# Shaping an antibody against the bacterial ribonuclease P protein

We begin with an antibody Fv whose heavy and light chain loops sit across an arginine-rich helix, and the loop that follows it, on the protein component of bacterial ribonuclease P.

Here is the target: MLAAINRLTSREDFARVTRSPIRSTTHTLVGYLTNEPTLTTPKIGFVVSRAIGGSVTRHRVTRQLRHASKNALHILPQSSMVVVRATKREQDPHNEIPELFTSLNKKASR

And here is our starting design: VH: QVQLVQSGAEVKKPGASVKVSCKGSGYTSKHYFMHWVRQAPGQRLEWIGEIVSSDGSTKYNQKFKGRVTLTVDISASTAYMELSSLRSEDTAVYYCAREVFRHRELSEIWGQGTLVTVSS VL: DVVMTQSPLSLPVTPGEPASISCRSSQSPVGEEILSWINWYLQKPGQSPQLLIYGVSNRASGVPDRFSGSGSGTDFTLKISRVEAEDVGVYYCMQLNLFSGTFGQGTKVEIK

This is the structural model for those sequences.
Amino acid sequence: MLAAINRLTSREDFARVTRSPIRSTTHTLVGYLTNEPTLTTPKIGFVVSRAIGGSVTRHRVTRQLRHASKNALHILPQSSMVVVRATKREQDPHNEIPELFTSLNKKASR
Amino acid sequence: QVQLVQSGAEVKKPGASVKVSCKGSGYTSKHYFMHWVRQAPGQRLEWIGEIVSSDGSTKYNQKFKGRVTLTVDISASTAYMELSSLRSEDTAVYYCAREVFRHRELSEIWGQGTLVTVSS
Amino acid sequence: DVVMTQSPLSLPVTPGEPASISCRSSQSPVGEEILSWINWYLQKPGQSPQLLIYGVSNRASGVPDRFSGSGSGTDFTLKISRVEAEDVGVYYCMQLNLFSGTFGQGTKVEIK
Repeated sequence: MLAAINRLTSREDFARVTRSPIRSTTHTLVGYLTNEPTLTTPKIGFVVSRAIGGSVTRHRVTRQLRHASKNALHILPQSSMVVVRATKREQDPHNEIPELFTSLNKKASR
Repeated sequence: QVQLVQSGAEVKKPGASVKVSCKGSGYTSKHYFMHWVRQAPGQRLEWIGEIVSSDGSTKYNQKFKGRVTLTVDISASTAYMELSSLRSEDTAVYYCAREVFRHRELSEIWGQGTLVTVSS
Repeated sequence: DVVMTQSPLSLPVTPGEPASISCRSSQSPVGEEILSWINWYLQKPGQSPQLLIYGVSNRASGVPDRFSGSGSGTDFTLKISRVEAEDVGVYYCMQLNLFSGTFGQGTKVEIK
């Protein structure tokens, strides 16, 4: 599971990151990235659309995305905050999350 | 010094289209949002939409969806708003506003406005 | 969609006195609406609007500290601790979410 130090929890930080112009889209995910100089490790938050399903389904999707994100954490800049928004039921998180993070990192460094 | 300079006033007939330009200067960031907002005489500000500079993605106020198109020419540092099928109710001052959020600080600079008059 | 309702719509003030403007959103934050961004703008006579407060309570660069924003849920407030003559104009609240932006009706602040 994604460690607590790598989890974005503040409502204000979620709102700030989702207003970042650094964003990318995969088949089922939208990613947002902003730089946060006070961080030494990335923080990642998840927003799962109600269109995906009820509470149980959304919690399961969140858990799957957290697991995939833990395995791809090294792709992200250390001083970053990221929000991953799931818009469709995730079918292949182990491939989509690395793709999303790679695209976000590339856009952030440009 | 960051500035946004909009194209000049326009007079149009009902049914025509108008394209307002918004040229930026003095900024180094290529990652921004361009908002478009209008104000009819004596009325409130009304949000039209926004465009993300990096990938051209847009969001539109539903009231204008189908009649408005936002674009950005990065190489020219210019954003455009095109409004079609004009009506007298579209008479307003049209503003562009550039939003950049970095390091917990938001910068938002507004153009001078462009009066669009729709009359027969 | 979201409607932003300001109160009062007209606010005559005396320089040196405090002023307060309220803004209410028609929808409480739920799910993706929890990501809403609340801004306050001042449009001085004959000028383009200018951002005062973003994200409920953050002052924009160059905005005097007599301006403050607060609120939660559906209710938001702009306060001016001591009004100055240069503060006259129309104040707008604005809610920006993942899908759209909406301005309030405006509050005209003028010296009485």

Numbering is sequential along each chain, and residues not marked heavy or light belong to the target. Structures and outcomes alike are computed, not measured, with each effect reflecting how a predictive model rates the interface.

At the centre is R19, which forms salt bridges with heavy E50 and heavy E99 and is flanked by heavy F33, light W37 and light L96. To one side, heavy CDR1 and CDR2 cover P21, I22 and R23. Heavy CDR3 lies against R16, while the light chain reaches R11, T18 and R85. We compare each candidate with the running best, which for now is this design.

## 1. Heavy F33E

Our first candidate, heavy F33E, is expected to be a far weaker binder. The phenylalanine, in CDR1, rests against R19, S20, P21 and R23, and with glutamate there is no reliable pose to inspect. An acid between arginines may look attractive, but the likely lesson is that this spot needs a nonpolar surface against the proline ring.

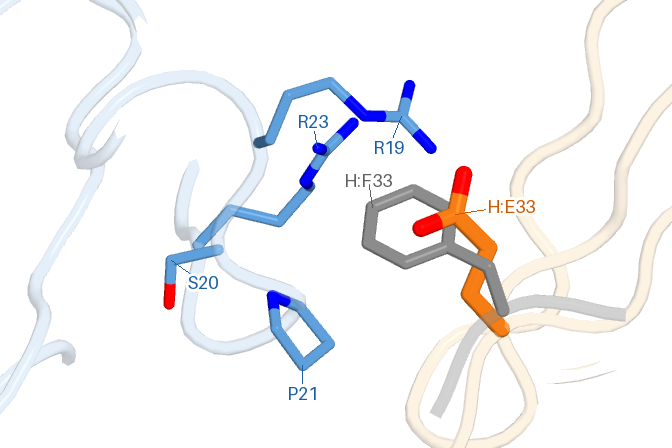
Heavy F33E, overlaid on the earlier pose, with the old side chain in gray, the new one in orange, and target R19, S20, P21 and R23 in blue. Throughout, dashed lines are the polar contacts of just the one model drawn; the text follows the consensus of the predictions, so the two can differ.

## 2. Heavy S54Q+H103L+R104Y and light L96E

With heavy S54Q+H103L+R104Y and light L96E, predicted affinity decreases sharply. Consider what the original residues do. Heavy S54 hydrogen-bonds to the P21 backbone, heavy H103 hydrogen-bonds to N35, heavy R104 pairs with D13 and E36, and light L96 leans on R19. The candidate cannot be placed with confidence, so we cannot say which substitution does the damage.

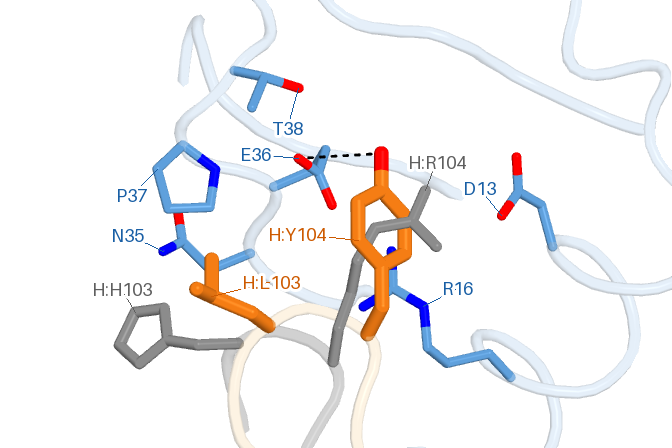
Heavy H103L+R104Y, shown with target D13, R16, N35, E36 and P37.

## 3. Heavy H31E+F33Q+S54L and light E33Q

Heavy H31E+F33Q+S54L with light E33Q underperforms in silico by a wide margin. Light E33 has no lasting contact to lose, but all three heavy residues touch P21, and heavy H31 also hydrogen-bonds to the K107 backbone. Again no dependable pose emerges. A polar residue at heavy 33 fits our earlier suspicion, although the other mutations could matter as much.

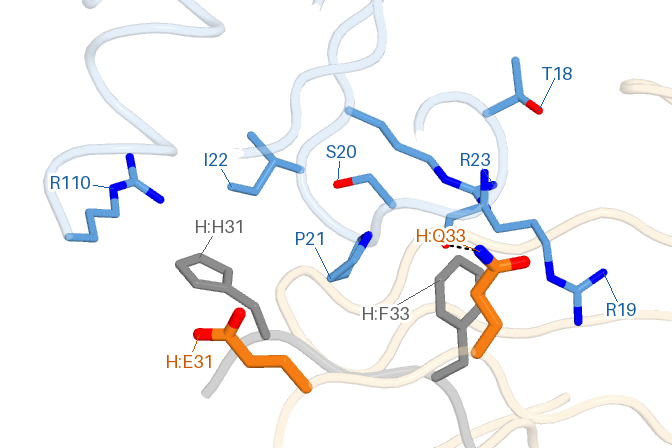
Heavy H31E+F33Q, shown with the target stretch from T18 to R23, and R110.

## 4. Light I34G

Light I34G, in CDR1, is predicted to diminish binding greatly. The isoleucine lies against R11 and hydrogen-bonds to it through its own backbone. Glycine could in principle keep that bond, but it removes the side chain and makes a loop more flexible. Either effect might be responsible, and without a trustworthy pose both remain inferences.

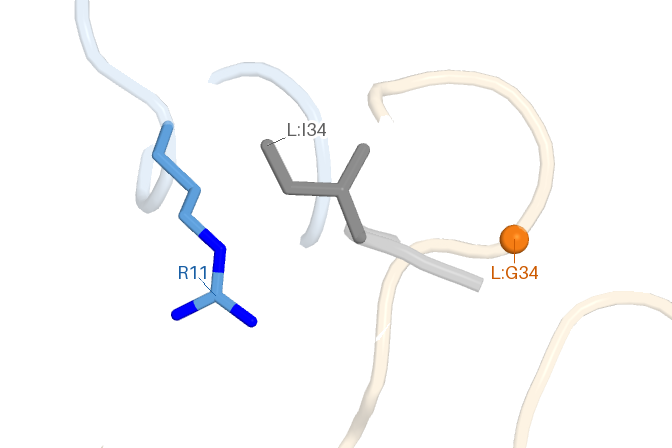
Light I34G, overlaid on the earlier pose, beside target R11.

## 5. Heavy F33I

Heavy F33I is predicted to boost binding. Isoleucine keeps the packing against R19 and P21 and gives up the ring's contacts with S20 and R23, so more contacts need not mean a better design. Set beside glutamate and glutamine, it suggests that this position wants a hydrophobic side chain, and that a compact one fits better than an aromatic ring. We carry it forward as the running best.

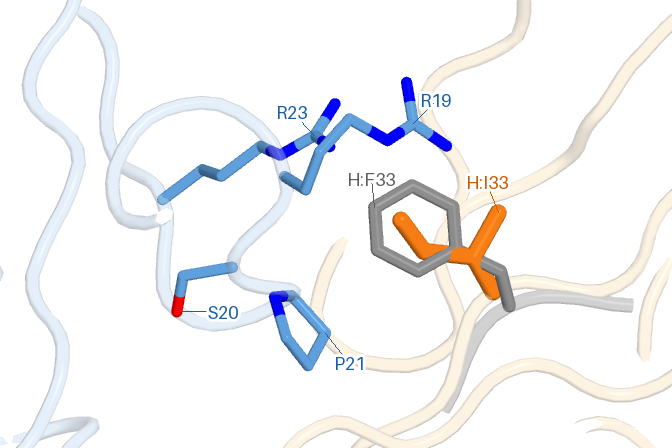
Heavy F33I, shown with target R19, S20, P21 and R23.

## 6. Heavy V52S+S54T and light V30D+G31D

With heavy V52S+S54T and light V30D+G31D, predicted affinity increases greatly. In heavy CDR2, serine 52 stays against P21, drops valine's contact with R23, and adds a hydrogen bond to the P21 backbone. Heavy T54 keeps its own bond to that backbone, now nestles against P21, I22 and K107, and reaches R110 with a main-chain hydrogen bond.

In light CDR1, two residues that only brushed R50 now form salt bridges, light D30 with R11 and light D31 with R50. Nearby, light E33 gains hydrogen bonds to S49 and the R50 backbone. A little packing is lost, including that of heavy I33 against R19. Both the small hydroxyl groups and the added acids plausibly help, but we cannot divide the credit. All four mutations join the running best.

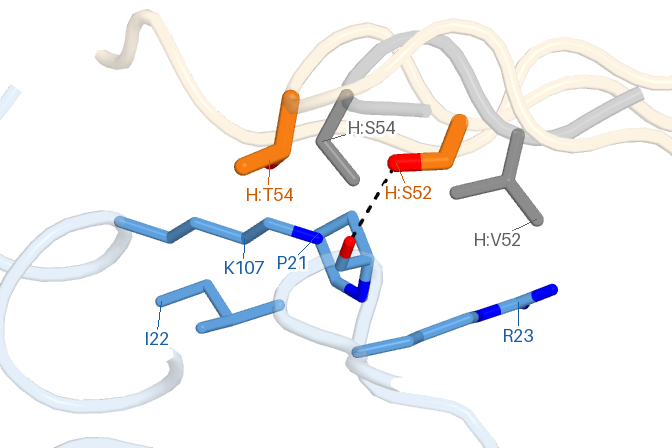
Heavy V52S+S54T, shown with target P21, I22, R23 and K107.

## 7. Heavy H35Q+E99D and light I34D+S36E

Heavy H35Q+E99D with light I34D+S36E is predicted to destabilize the complex. Light E36 gains a salt bridge to R85, and heavy D99 keeps the one to R19. However, heavy Q35 loses the histidine's hydrogen bond to R19, and light 34, by now only grazing R11, finds no steady partner as aspartate.

The pose also shifts, separating heavy E50 from R19 and heavy S52 from P21. A new charge pair at the edge apparently cannot make up for a disturbed centre, and we keep the running best.

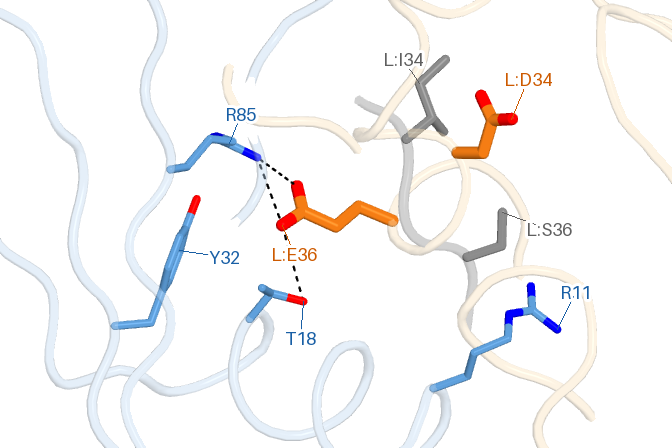
Light I34D+S36E, shown with target R11, T18, Y32 and R85.

## 8. Heavy F101D+H103M and light E33D+L96Q

The candidate carrying heavy F101D+H103M and light E33D+L96Q is expected to be a weaker binder. Two packing contacts turn polar, as heavy D101 forms a salt bridge with R16 and light Q96 hydrogen-bonds to R19. The shorter light D33 lets go of S49 and R50. Heavy 103 has no stable contact in the running best, and methionine finds none either.

Meanwhile R19 gains heavy E108 as a partner but loses heavy E50. Stripping nonpolar cover from the arginines may be costly, though shortening light E33 could also contribute.

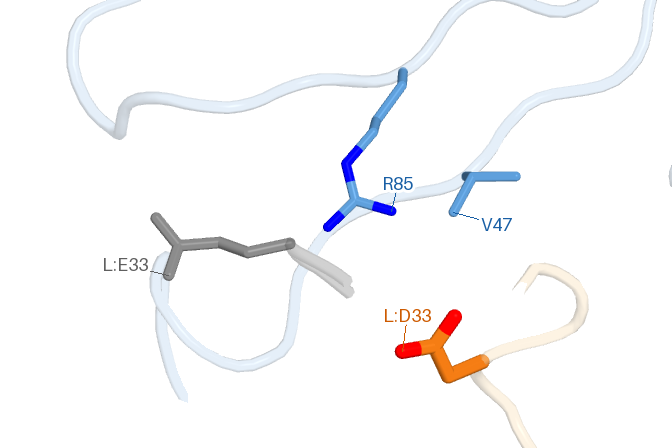
Light E33D, with the earlier binder overlaid on the new pose, near target V47 and R85.

## 9. Heavy E50D

Heavy E50D underperforms in silico. In the running best, this CDR2 glutamate bridges both R19 and R23. Aspartate has the same charge but is one methylene shorter, and it loses both salt bridges, retaining only a glancing contact with R23. Reach seems to matter here as well as charge, so the glutamate stays.

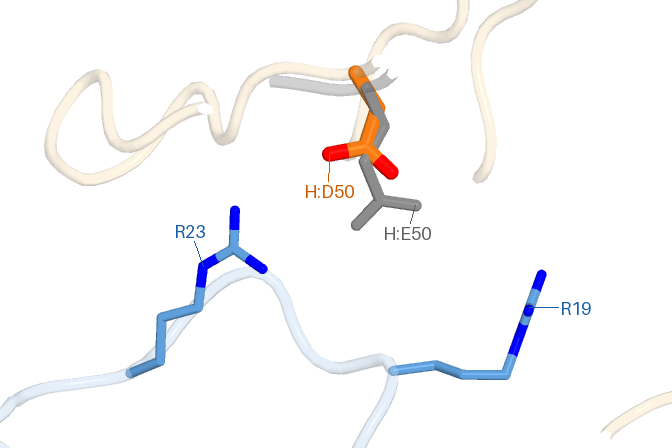
Heavy E50D, shown with target R19 and R23.

## 10. Light P29V

Light P29V leaves predicted affinity essentially unchanged. The backbone of this CDR1 proline hydrogen-bonds to R11. With valine that bond disappears, as does the packing of light L35 against F14. These peripheral contacts appear to be dispensable, but with nothing gained we keep the proline.

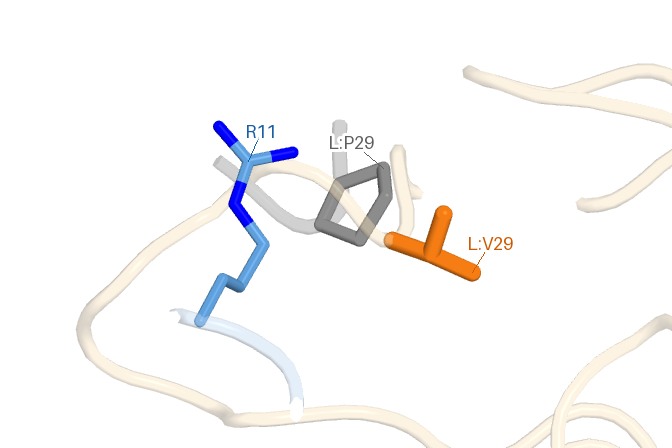
Light P29V beside target R11.

## 11. Heavy F101D

Heavy F101D, now on its own, is predicted to diminish binding. The CDR3 phenylalanine lies against R16, whereas aspartate only skims R16 and T34, without the salt bridge we saw in candidate 8. The pairings of heavy E50 with R19 and light D31 with R50 also break.

Both candidates containing this aspartate fall short, with or without a bridge to R16. That suggests a broad aromatic face serves this arginine better than a short acid does.

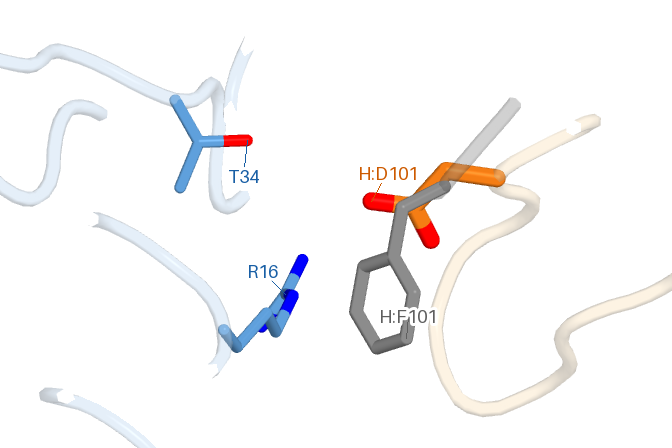
Heavy F101D, shown with target R16 and T34.

## 12. Heavy H103G

Heavy H103G is predicted to stabilize the complex. The histidine touched N35 and P37 at the start, but has no persistent partner in the running best. Glycine makes a backbone hydrogen bond to R16, perhaps because it lets CDR3 adopt a shape that larger residues resist.

The gain comes even though light D31 loses its salt bridge to R50 and light E33 its packing there. This candidate becomes the running best.

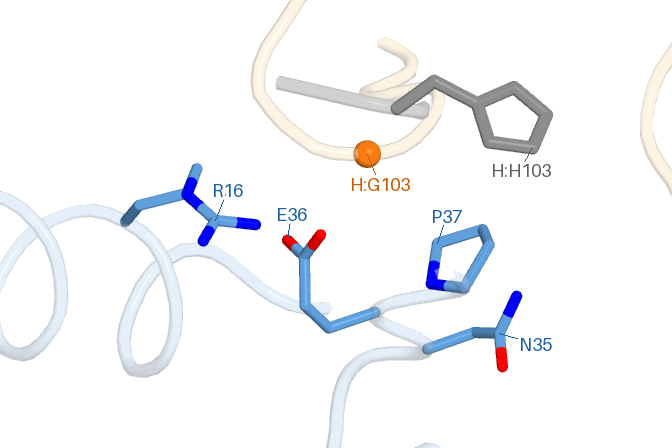
Heavy H103G, shown with target R16, N35, E36 and P37.

## 13. Heavy S57Y

Heavy S57Y performs about as well in silico as the running best. The CDR2 serine hardly reaches R23, while tyrosine both lies against it and hydrogen-bonds to it. In exchange, R23 loses its salt bridge with heavy E50, though it also escapes the nearby positive charge of heavy K59. Gains and losses may simply cancel, and we stay with serine.

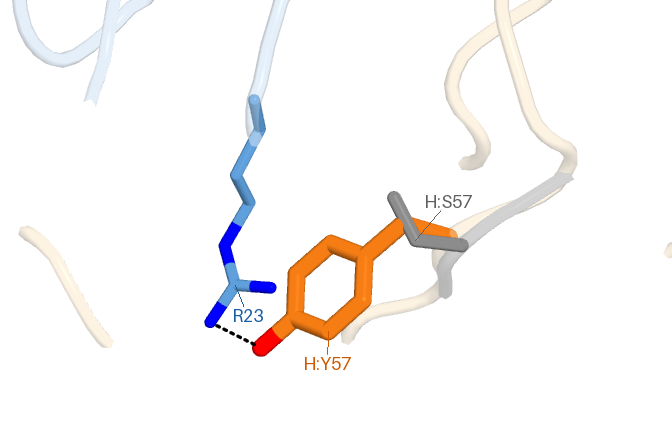
Heavy S57Y beside target R23.

## 14. Heavy R104W and light D31Y+W37D+F99D

For heavy R104W with light D31Y+W37D+F99D, predicted affinity decreases. Heavy W104 rests against R16 and E36, removing a like-charge encounter with R16 but giving up the salt bridge to D13. Light Y31 settles against V47, S49 and R85, and light D99 pairs with R85.

Light D37 trades the tryptophan's packing against A15 and R16 for a salt bridge to R19. That arginine in turn loses its bonds to heavy H35 and heavy E50 and its contact with light L96. The disruption around R19 is a plausible cause, but no single mutation is isolated, and none is kept.

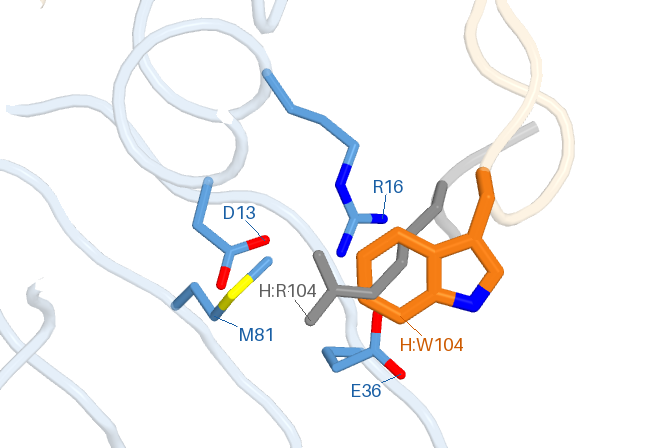
Heavy R104W, shown with target D13, R16, E36 and M81.

## What this target wants from a binder

The best design overall is candidate 12, carrying heavy F33I+V52S+S54T+H103G and light V30D+G31D. Its interface is confidently modelled, and it is expected to be a far stronger binder than the starting design.

Here is its sequence: VH: QVQLVQSGAEVKKPGASVKVSCKGSGYTSKHYIMHWVRQAPGQRLEWIGEISSTDGSTKYNQKFKGRVTLTVDISASTAYMELSSLRSEDTAVYYCAREVFRGRELSEIWGQGTLVTVSS VL: DVVMTQSPLSLPVTPGEPASISCRSSQSPDDEEILSWINWYLQKPGQSPQLLIYGVSNRASGVPDRFSGSGSGTDFTLKISRVEAEDVGVYYCMQLNLFSGTFGQGTKVEIK

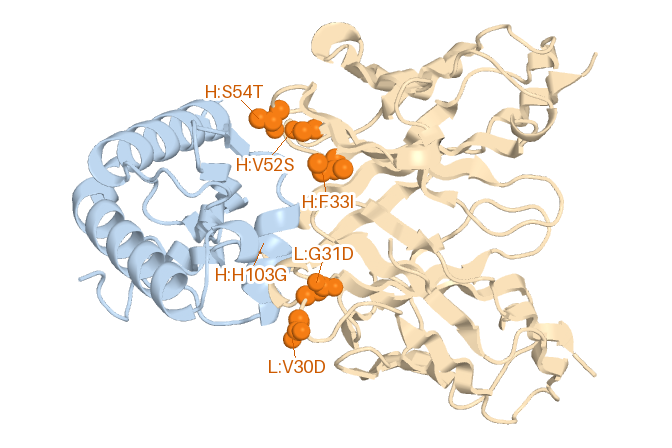
The whole final complex, with the target in pale blue, the binder in pale orange, and side chains that differ from the start as orange spheres.

The predictions favor giving the target's central arginines both charged partners and nonpolar cover. For R19, that means acids at heavy 50 and 99, with the full reach of glutamate at heavy 50, plus a hydrogen bond from heavy H35 and packing from light L96. For R16, it means aromatic rings at heavy 101 and light 37, and a glycine at heavy 103 that offers its backbone.

Around P21, they favor a compact hydrophobic residue at heavy 33. Small hydroxyl side chains at heavy 52 and 54 are favored as part of a package with acids at light 30 and 31, although those acids are not among the final design's steady contacts.

They disfavor a polar residue at heavy 33, glycine at light 34, and aspartate at heavy 50 or 101. Above all, however basic this target looks, they argue against adding acids at the expense of the packing and hydrogen bonds around R16, R19 and P21.